Minibinder design against a bacterial nucleotidyltransferase family protein

The starting design was a 70-residue minibinder, modelled with one helix and one edge strand against a bacterial nucleotidyltransferase family protein. Every verdict on binding below came from a prediction of the interface, and the structures too were computed rather than measured.

Target sequence: MNATPLLSSLLAALAEARLEAVLIGNAAAALHGAPVTTIDFDFMFRDTPTNLRKLKAVAQALRSVVLRPYYPMSKLYRMVNDDTGLQADFMPVIHGVRSFEGLKRRATTAVVGGRSVLVATLEDIIKSKKAAGRERDQSRDPDPGTDATGNPHALTRRVADPWRHGRV

Starting binder sequence: PDLEELLARMRGAVRRQFKRIVERLALEVRRSADDPNEFYVRLPGSPKWGPVELDPEDPEGSVFVDLYDP

Predicted starting complex, target first:
Amino acid sequence: MNATPLLSSLLAALAEARLEAVLIGNAAAALHGAPVTTIDFDFMFRDTPTNLRKLKAVAQALRSVVLRPYYPMSKLYRMVNDDTGLQADFMPVIHGVRSFEGLKRRATTAVVGGRSVLVATLEDIIKSKKAAGRERDQSRDPDPGTDATGNPHALTRRVADPWRHGRV
Amino acid sequence: PDLEELLARMRGAVRRQFKRIVERLALEVRRSADDPNEFYVRLPGSPKWGPVELDPEDPEGSVFVDLYDP
């Protein structure tokens, strides 16, 4: 799947709904030139009633279903359309990121397919990845089946993690 | 038959996407005994059912699904 048209369509829907979000995770790293390939998008956003209404509008525009895995323990909103290959995760809390406002203030603007997107700095991306790795190392064993193979046994994390492979 | 009743409340791309997600995750689907317009889903092995959020006036609109751990 070519990710640029898909990301461009997503960004258009975000702009139309006026939903403010910052791209993080592997897609953000790729925009900074990191040697990663991804078709999954990870955003941090403010989890407010207003933004949840906007998120619903985005999902409608993209003809998508929204999954809330680990609810109510997790605040992850996973937008999926299997026809287009869309998977976009929206998270109000991310390892190694103290606040959305801080992440946004440091973020830079990139243009993808003629659409603007706020992108986390490489420093924040790396910090988040390291914090997520430390959290996994320090956690009690949450589930023996959670690994990098893409075959999850259970959804065990309470805090959204843009470096965790998309399950569910 | 509860899945078919739930799918009948959806149309177009959202219906197709929801059906594929049910199949991919092997979701269990149940209709509320108290309200025939309410539906719930559950991951296999989960002790708790999550509601399916629909807009009955917009069957092509987005669908939200709460999923609890097994």

Strand 4 of the binder paired with the target backbone through hydrogen bonds from V63, V65 and L67 to target V66, R68, Y70 and Y71. Along binder helix 2, I21 rested on a hydrophobic patch formed by target V65, L67 and V80, while R16, R20 and R24 made salt bridges to target D82 and D83.

1. F18H, in helix 2, gave a poorer predicted binder than the starting design. The phenylalanine had only grazed target V65, whereas the histidine packed against it, and binder L25 lost its contact with target V168. The closer contact did not pay, possibly because a polar ring is a poor partner for valine.

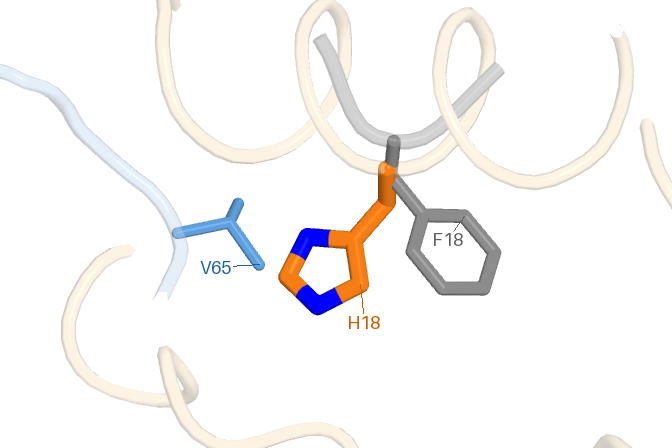
Close-up of F18H near target V65, with the old side chain in gray, the new one in orange and target residues in blue. Each close-up shows one of several predicted models, with close polar atoms joined by dashes; the text counts only contacts that most of the models share.

2. The I21L mutant was predicted to bind more weakly. Isoleucine had reached target V65, L67 and V80, but leucine kept only L67. The two side chains are equal in size and similarly hydrophobic, so the shape given by isoleucine's β-branch probably mattered on this patch.

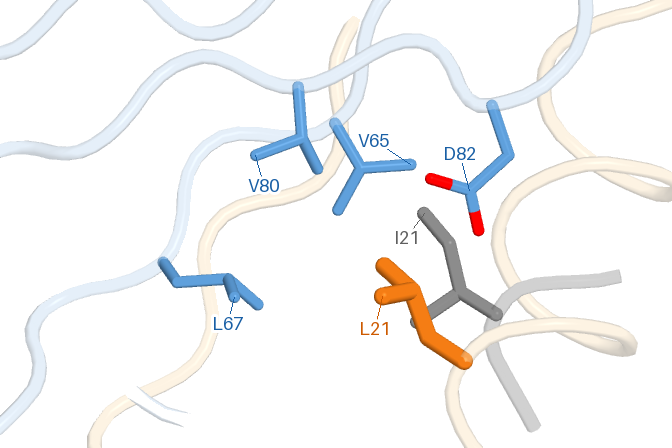
Close-up of I21L with target V65, L67, V80 and D82.

3. I21H was computed to be unfavorable. The mutant could not be placed reliably on the target, so its contacts were unknown. A flat, polar imidazole was presumably a poor replacement for isoleucine against three aliphatic side chains.

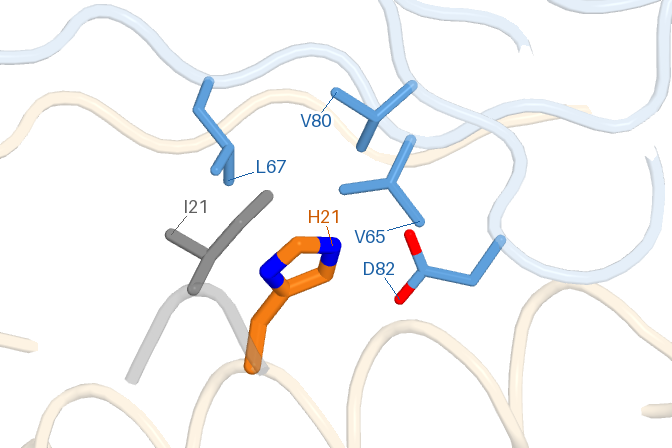
Close-up of I21H with target V65, L67, V80 and D82.

4. V63I, in strand 4, produced a far better predicted binder and became the current lead. The backbone hydrogen bond to target V66 remained, and the longer side chain now packed on target V65. Binder S62 also gained a hydrogen bond to the backbone of target S64, and binder F64 and R20 gained packing on target R68 and D82, respectively. The extra carbon seemed to fill a gap while keeping the β-branching that suits a strand.

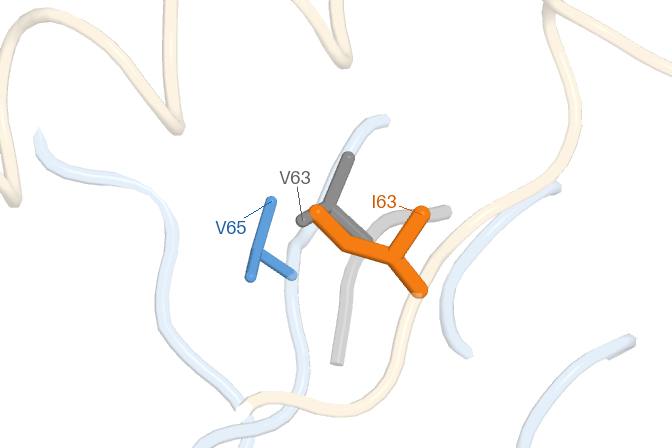
Close-up of V63I with target V65.

5. With I63T, the binder was predicted to bind much more weakly than the current lead. Threonine preserved the backbone bond to target V66 but no longer packed on target V65, and binder S62 lost contact with target Q60. Valine, isoleucine and threonine are all β-branched, so hydrophobic reach was the likely difference among them.

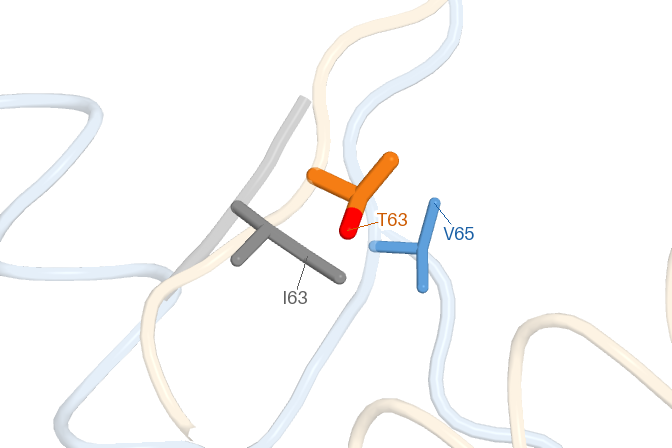
Close-up of I63T with target V65.

6. P47D, in a binder loop, was computed to be favorable and was carried forward in the current lead. Neither proline nor aspartate made a lasting contact with the target. The only gain was elsewhere, in the packing of binder R20 on target D83, so the contacts offered no clear explanation.

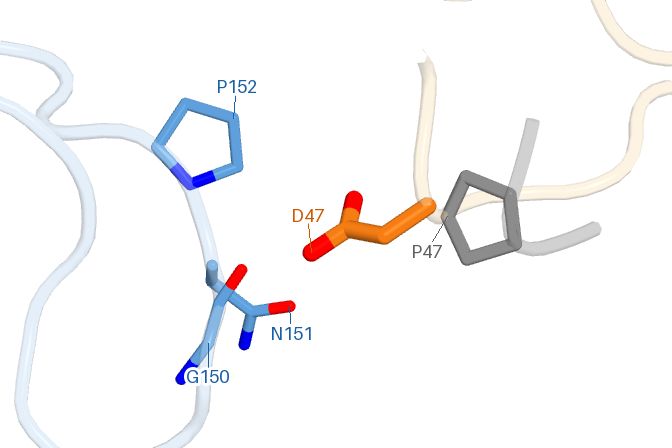
Close-up of P47D with target G150, N151 and P152.

7. R20Y made a poorer predicted binder. Tyrosine still lay against target D82 and D83, but a hydrogen bond to D83 replaced arginine's salt bridge. Binder R24 also stopped packing on target D82, although binder Q17 gained contact with target V65. The acidic loop apparently preferred a positive charge to a neutral donor.

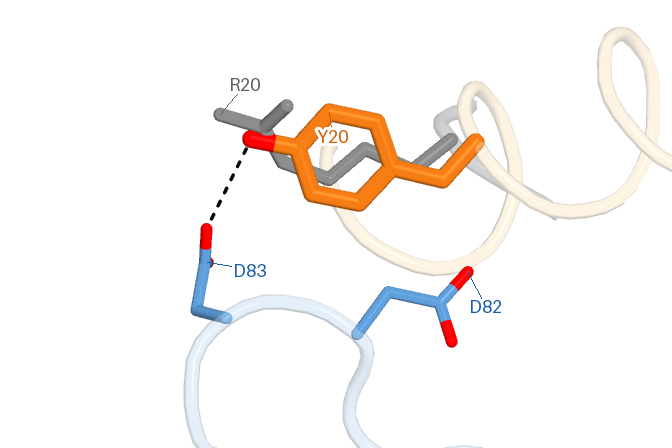
Close-up of R20Y with target D82 and D83.

8. The R24Y substitution was computed to be strongly unfavorable. Arginine, one helical turn beyond R20, had packed on target D82, formed a salt bridge with it and hydrogen-bonded to the backbone of target R167. The mutant yielded no trustworthy complex. Losing the charge pair was a plausible cause, though the rigid ring may also have fitted badly.

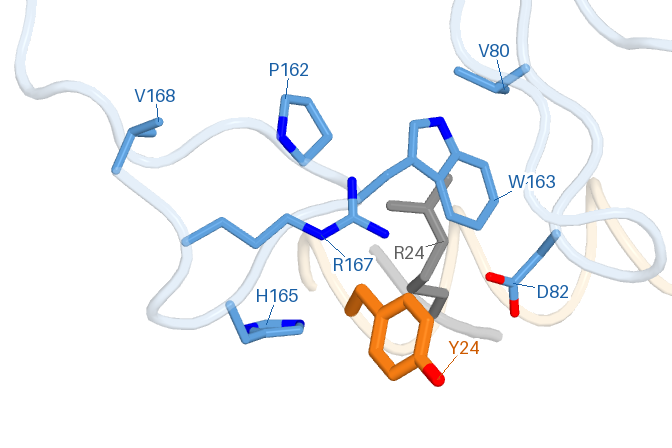
Close-up of R24Y with target V80, D82, P162, W163, H165, R167 and V168.

9. I21Y was predicted to bind far more weakly, and its position on the target was too uncertain to interpret. Tyrosine was probably too bulky for the space that isoleucine filled against target V65, L67 and V80. Together with the leucine and histidine mutants, this suggested a site that selected closely for shape.

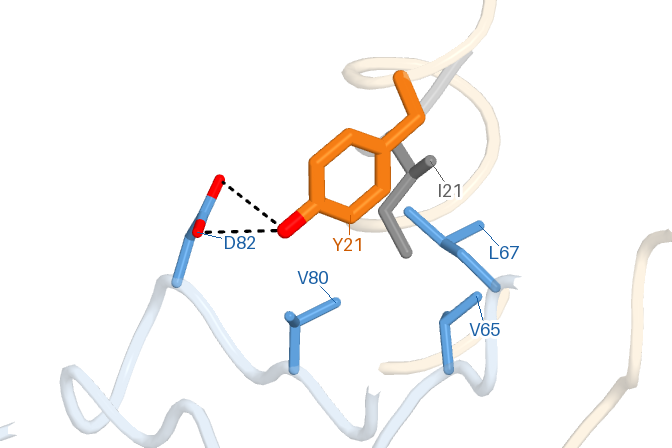
Close-up of I21Y with target V65, L67, V80 and D82.

10. D66N, in strand 4, gave a better predicted binder and joined V63I and P47D in the current lead. Asparagine gave up the salt bridge to target R68 but kept the packing on target Y71. Binder P51 now packed on that tyrosine too, while binder L67 lost its contact with target L67. A neutral side chain of the same size may have sat better beside the aromatic ring, enough to outweigh the lost charge pair.

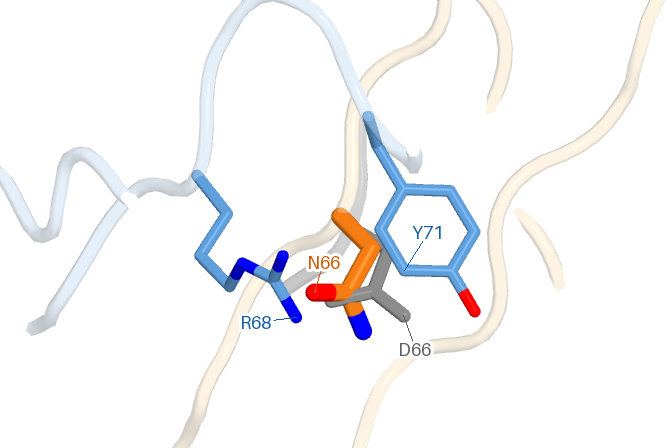
Close-up of D66N with target R68 and Y71.

11. L43Y left predicted binding essentially unchanged and was not kept. The leucine, in a loop, had no persistent target contact, and tyrosine only brushed target P69. A backbone hydrogen bond from binder L67 to target Y70 was lost without an evident net cost. The ring seemed too peripheral to add useful packing.

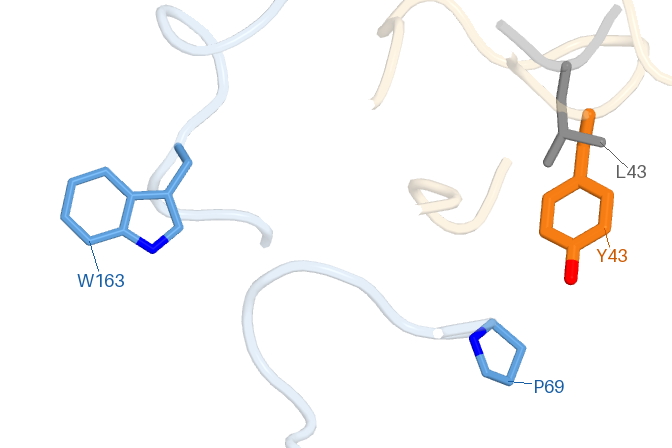
Close-up of L43Y with target P69 and W163.

12. N66E resulted in a much poorer predicted binder, for which no dependable binding mode emerged. Glutamate restored a negative charge near target R68, but on a longer side chain than the original aspartate. Both the length and the charge may have disturbed the fit that asparagine had against target Y71.

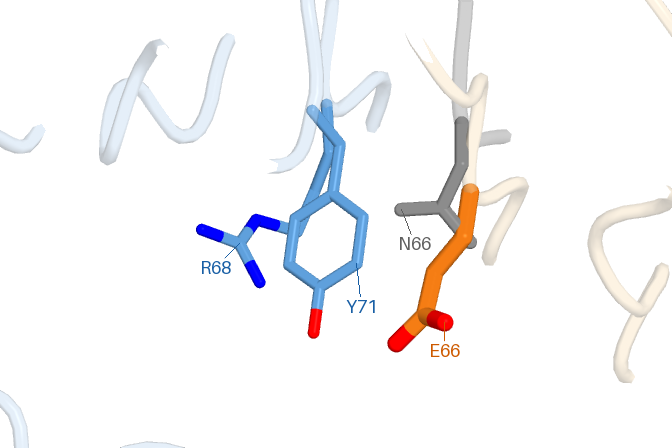
Close-up of N66E with target R68 and Y71.

13. F18L was computed to be about neutral, and the current lead kept its phenylalanine. Leucine, like phenylalanine, made only glancing contact with target V65. Given the earlier histidine mutant, the position appeared to need hydrophobic character more than an aromatic ring.

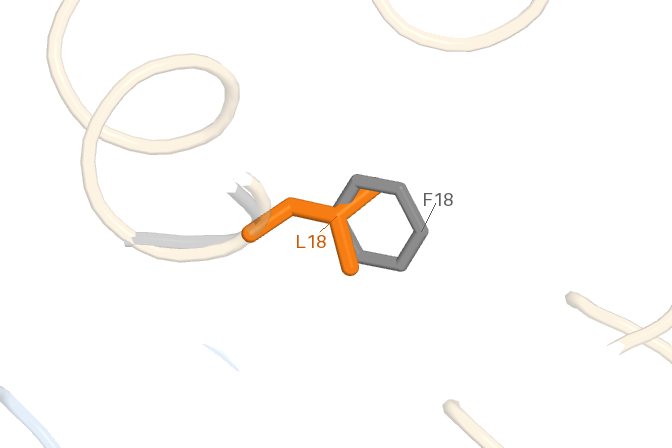
Close-up of F18L, with no target residue near enough to be drawn.

14. The N66Q mutant was predicted to bind more weakly. Glutamine formed a hydrogen bond to the backbone of target R68, and binder F64 gained packing on that arginine. However, both residue 66 and P51 of the binder lost their packing on target Y71, and binder D69 came away from target Y70. Since the amide group was unchanged, the extra methylene was the likely problem, consistent with the glutamate result.

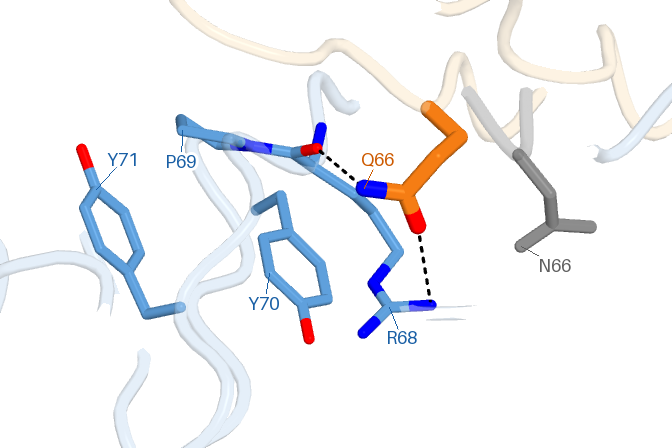
Close-up of N66Q with target R68, P69, Y70 and Y71.

15. For L25Y, in helix 2, predicted binding stayed about level, and the substitution was not adopted. Leucine had lightly touched target L67, whereas tyrosine packed on target W163. Binder Q17 gained contact with target V65, but binder I21 lost its packing on target V65 and V80. These gains and losses may have cancelled.

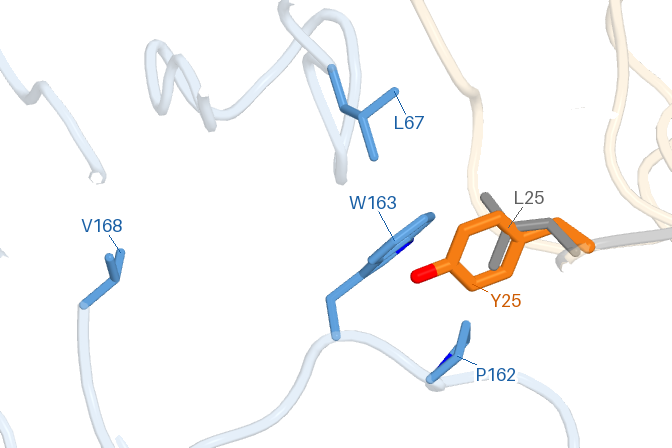
Close-up of L25Y with target L67, P162, W163 and V168.

16. L25M made no appreciable difference to predicted binding and was not retained. Methionine traded the faint contact with target L67 for packing on target V168. As with tyrosine, reaching the target's C-terminal segment from this position seemed to add little.

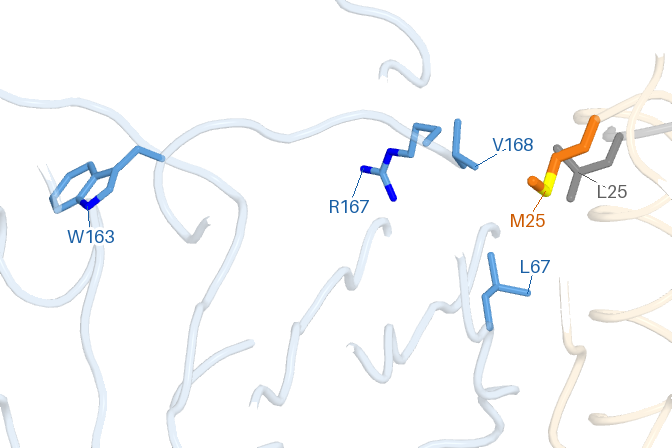
Close-up of L25M with target L67, W163, R167 and V168.

The best design was the lead from mutant 10, carrying P47D/V63I/D66N. It was a far better predicted binder than the starting design, and its interface was modelled with confidence.

Final binder sequence: PDLEELLARMRGAVRRQFKRIVERLALEVRRSADDPNEFYVRLPGSDKWGPVELDPEDPEGSIFVNLYDP

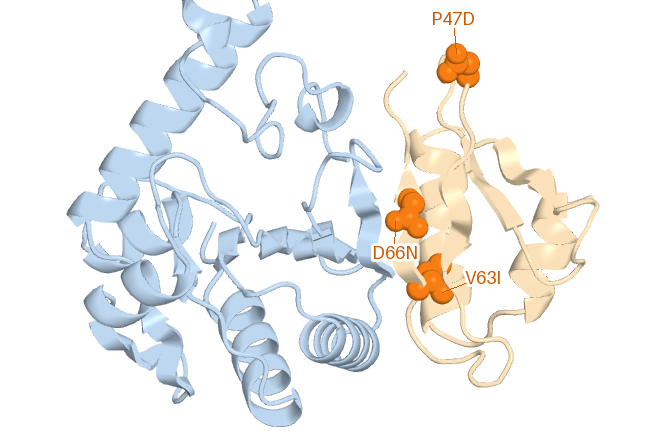
The whole final complex, with the target in pale blue, the binder in pale orange and the side chains that differ from the start as orange spheres.

Overall, the predictions favored a binder that paired a strand with the target backbone at V66, R68, Y70 and Y71 and covered the adjacent hydrophobic patch with closely fitting side chains. Isoleucine was preferred at binder position 21, against target V65, L67 and V80, and at position 63, against target V65. The target's D82 and D83 were best met by arginine at binder positions 20 and 24, and target Y71 by a short, neutral asparagine at position 66. Aspartate was favored over proline at binder position 47, for no clear structural reason.

The computed results argued against leucine or ring side chains at binder position 21, threonine at 63, histidine at 18, tyrosine in place of either arginine, and longer side chains at 66. Added contacts from binder positions 25 and 43 brought no predicted benefit.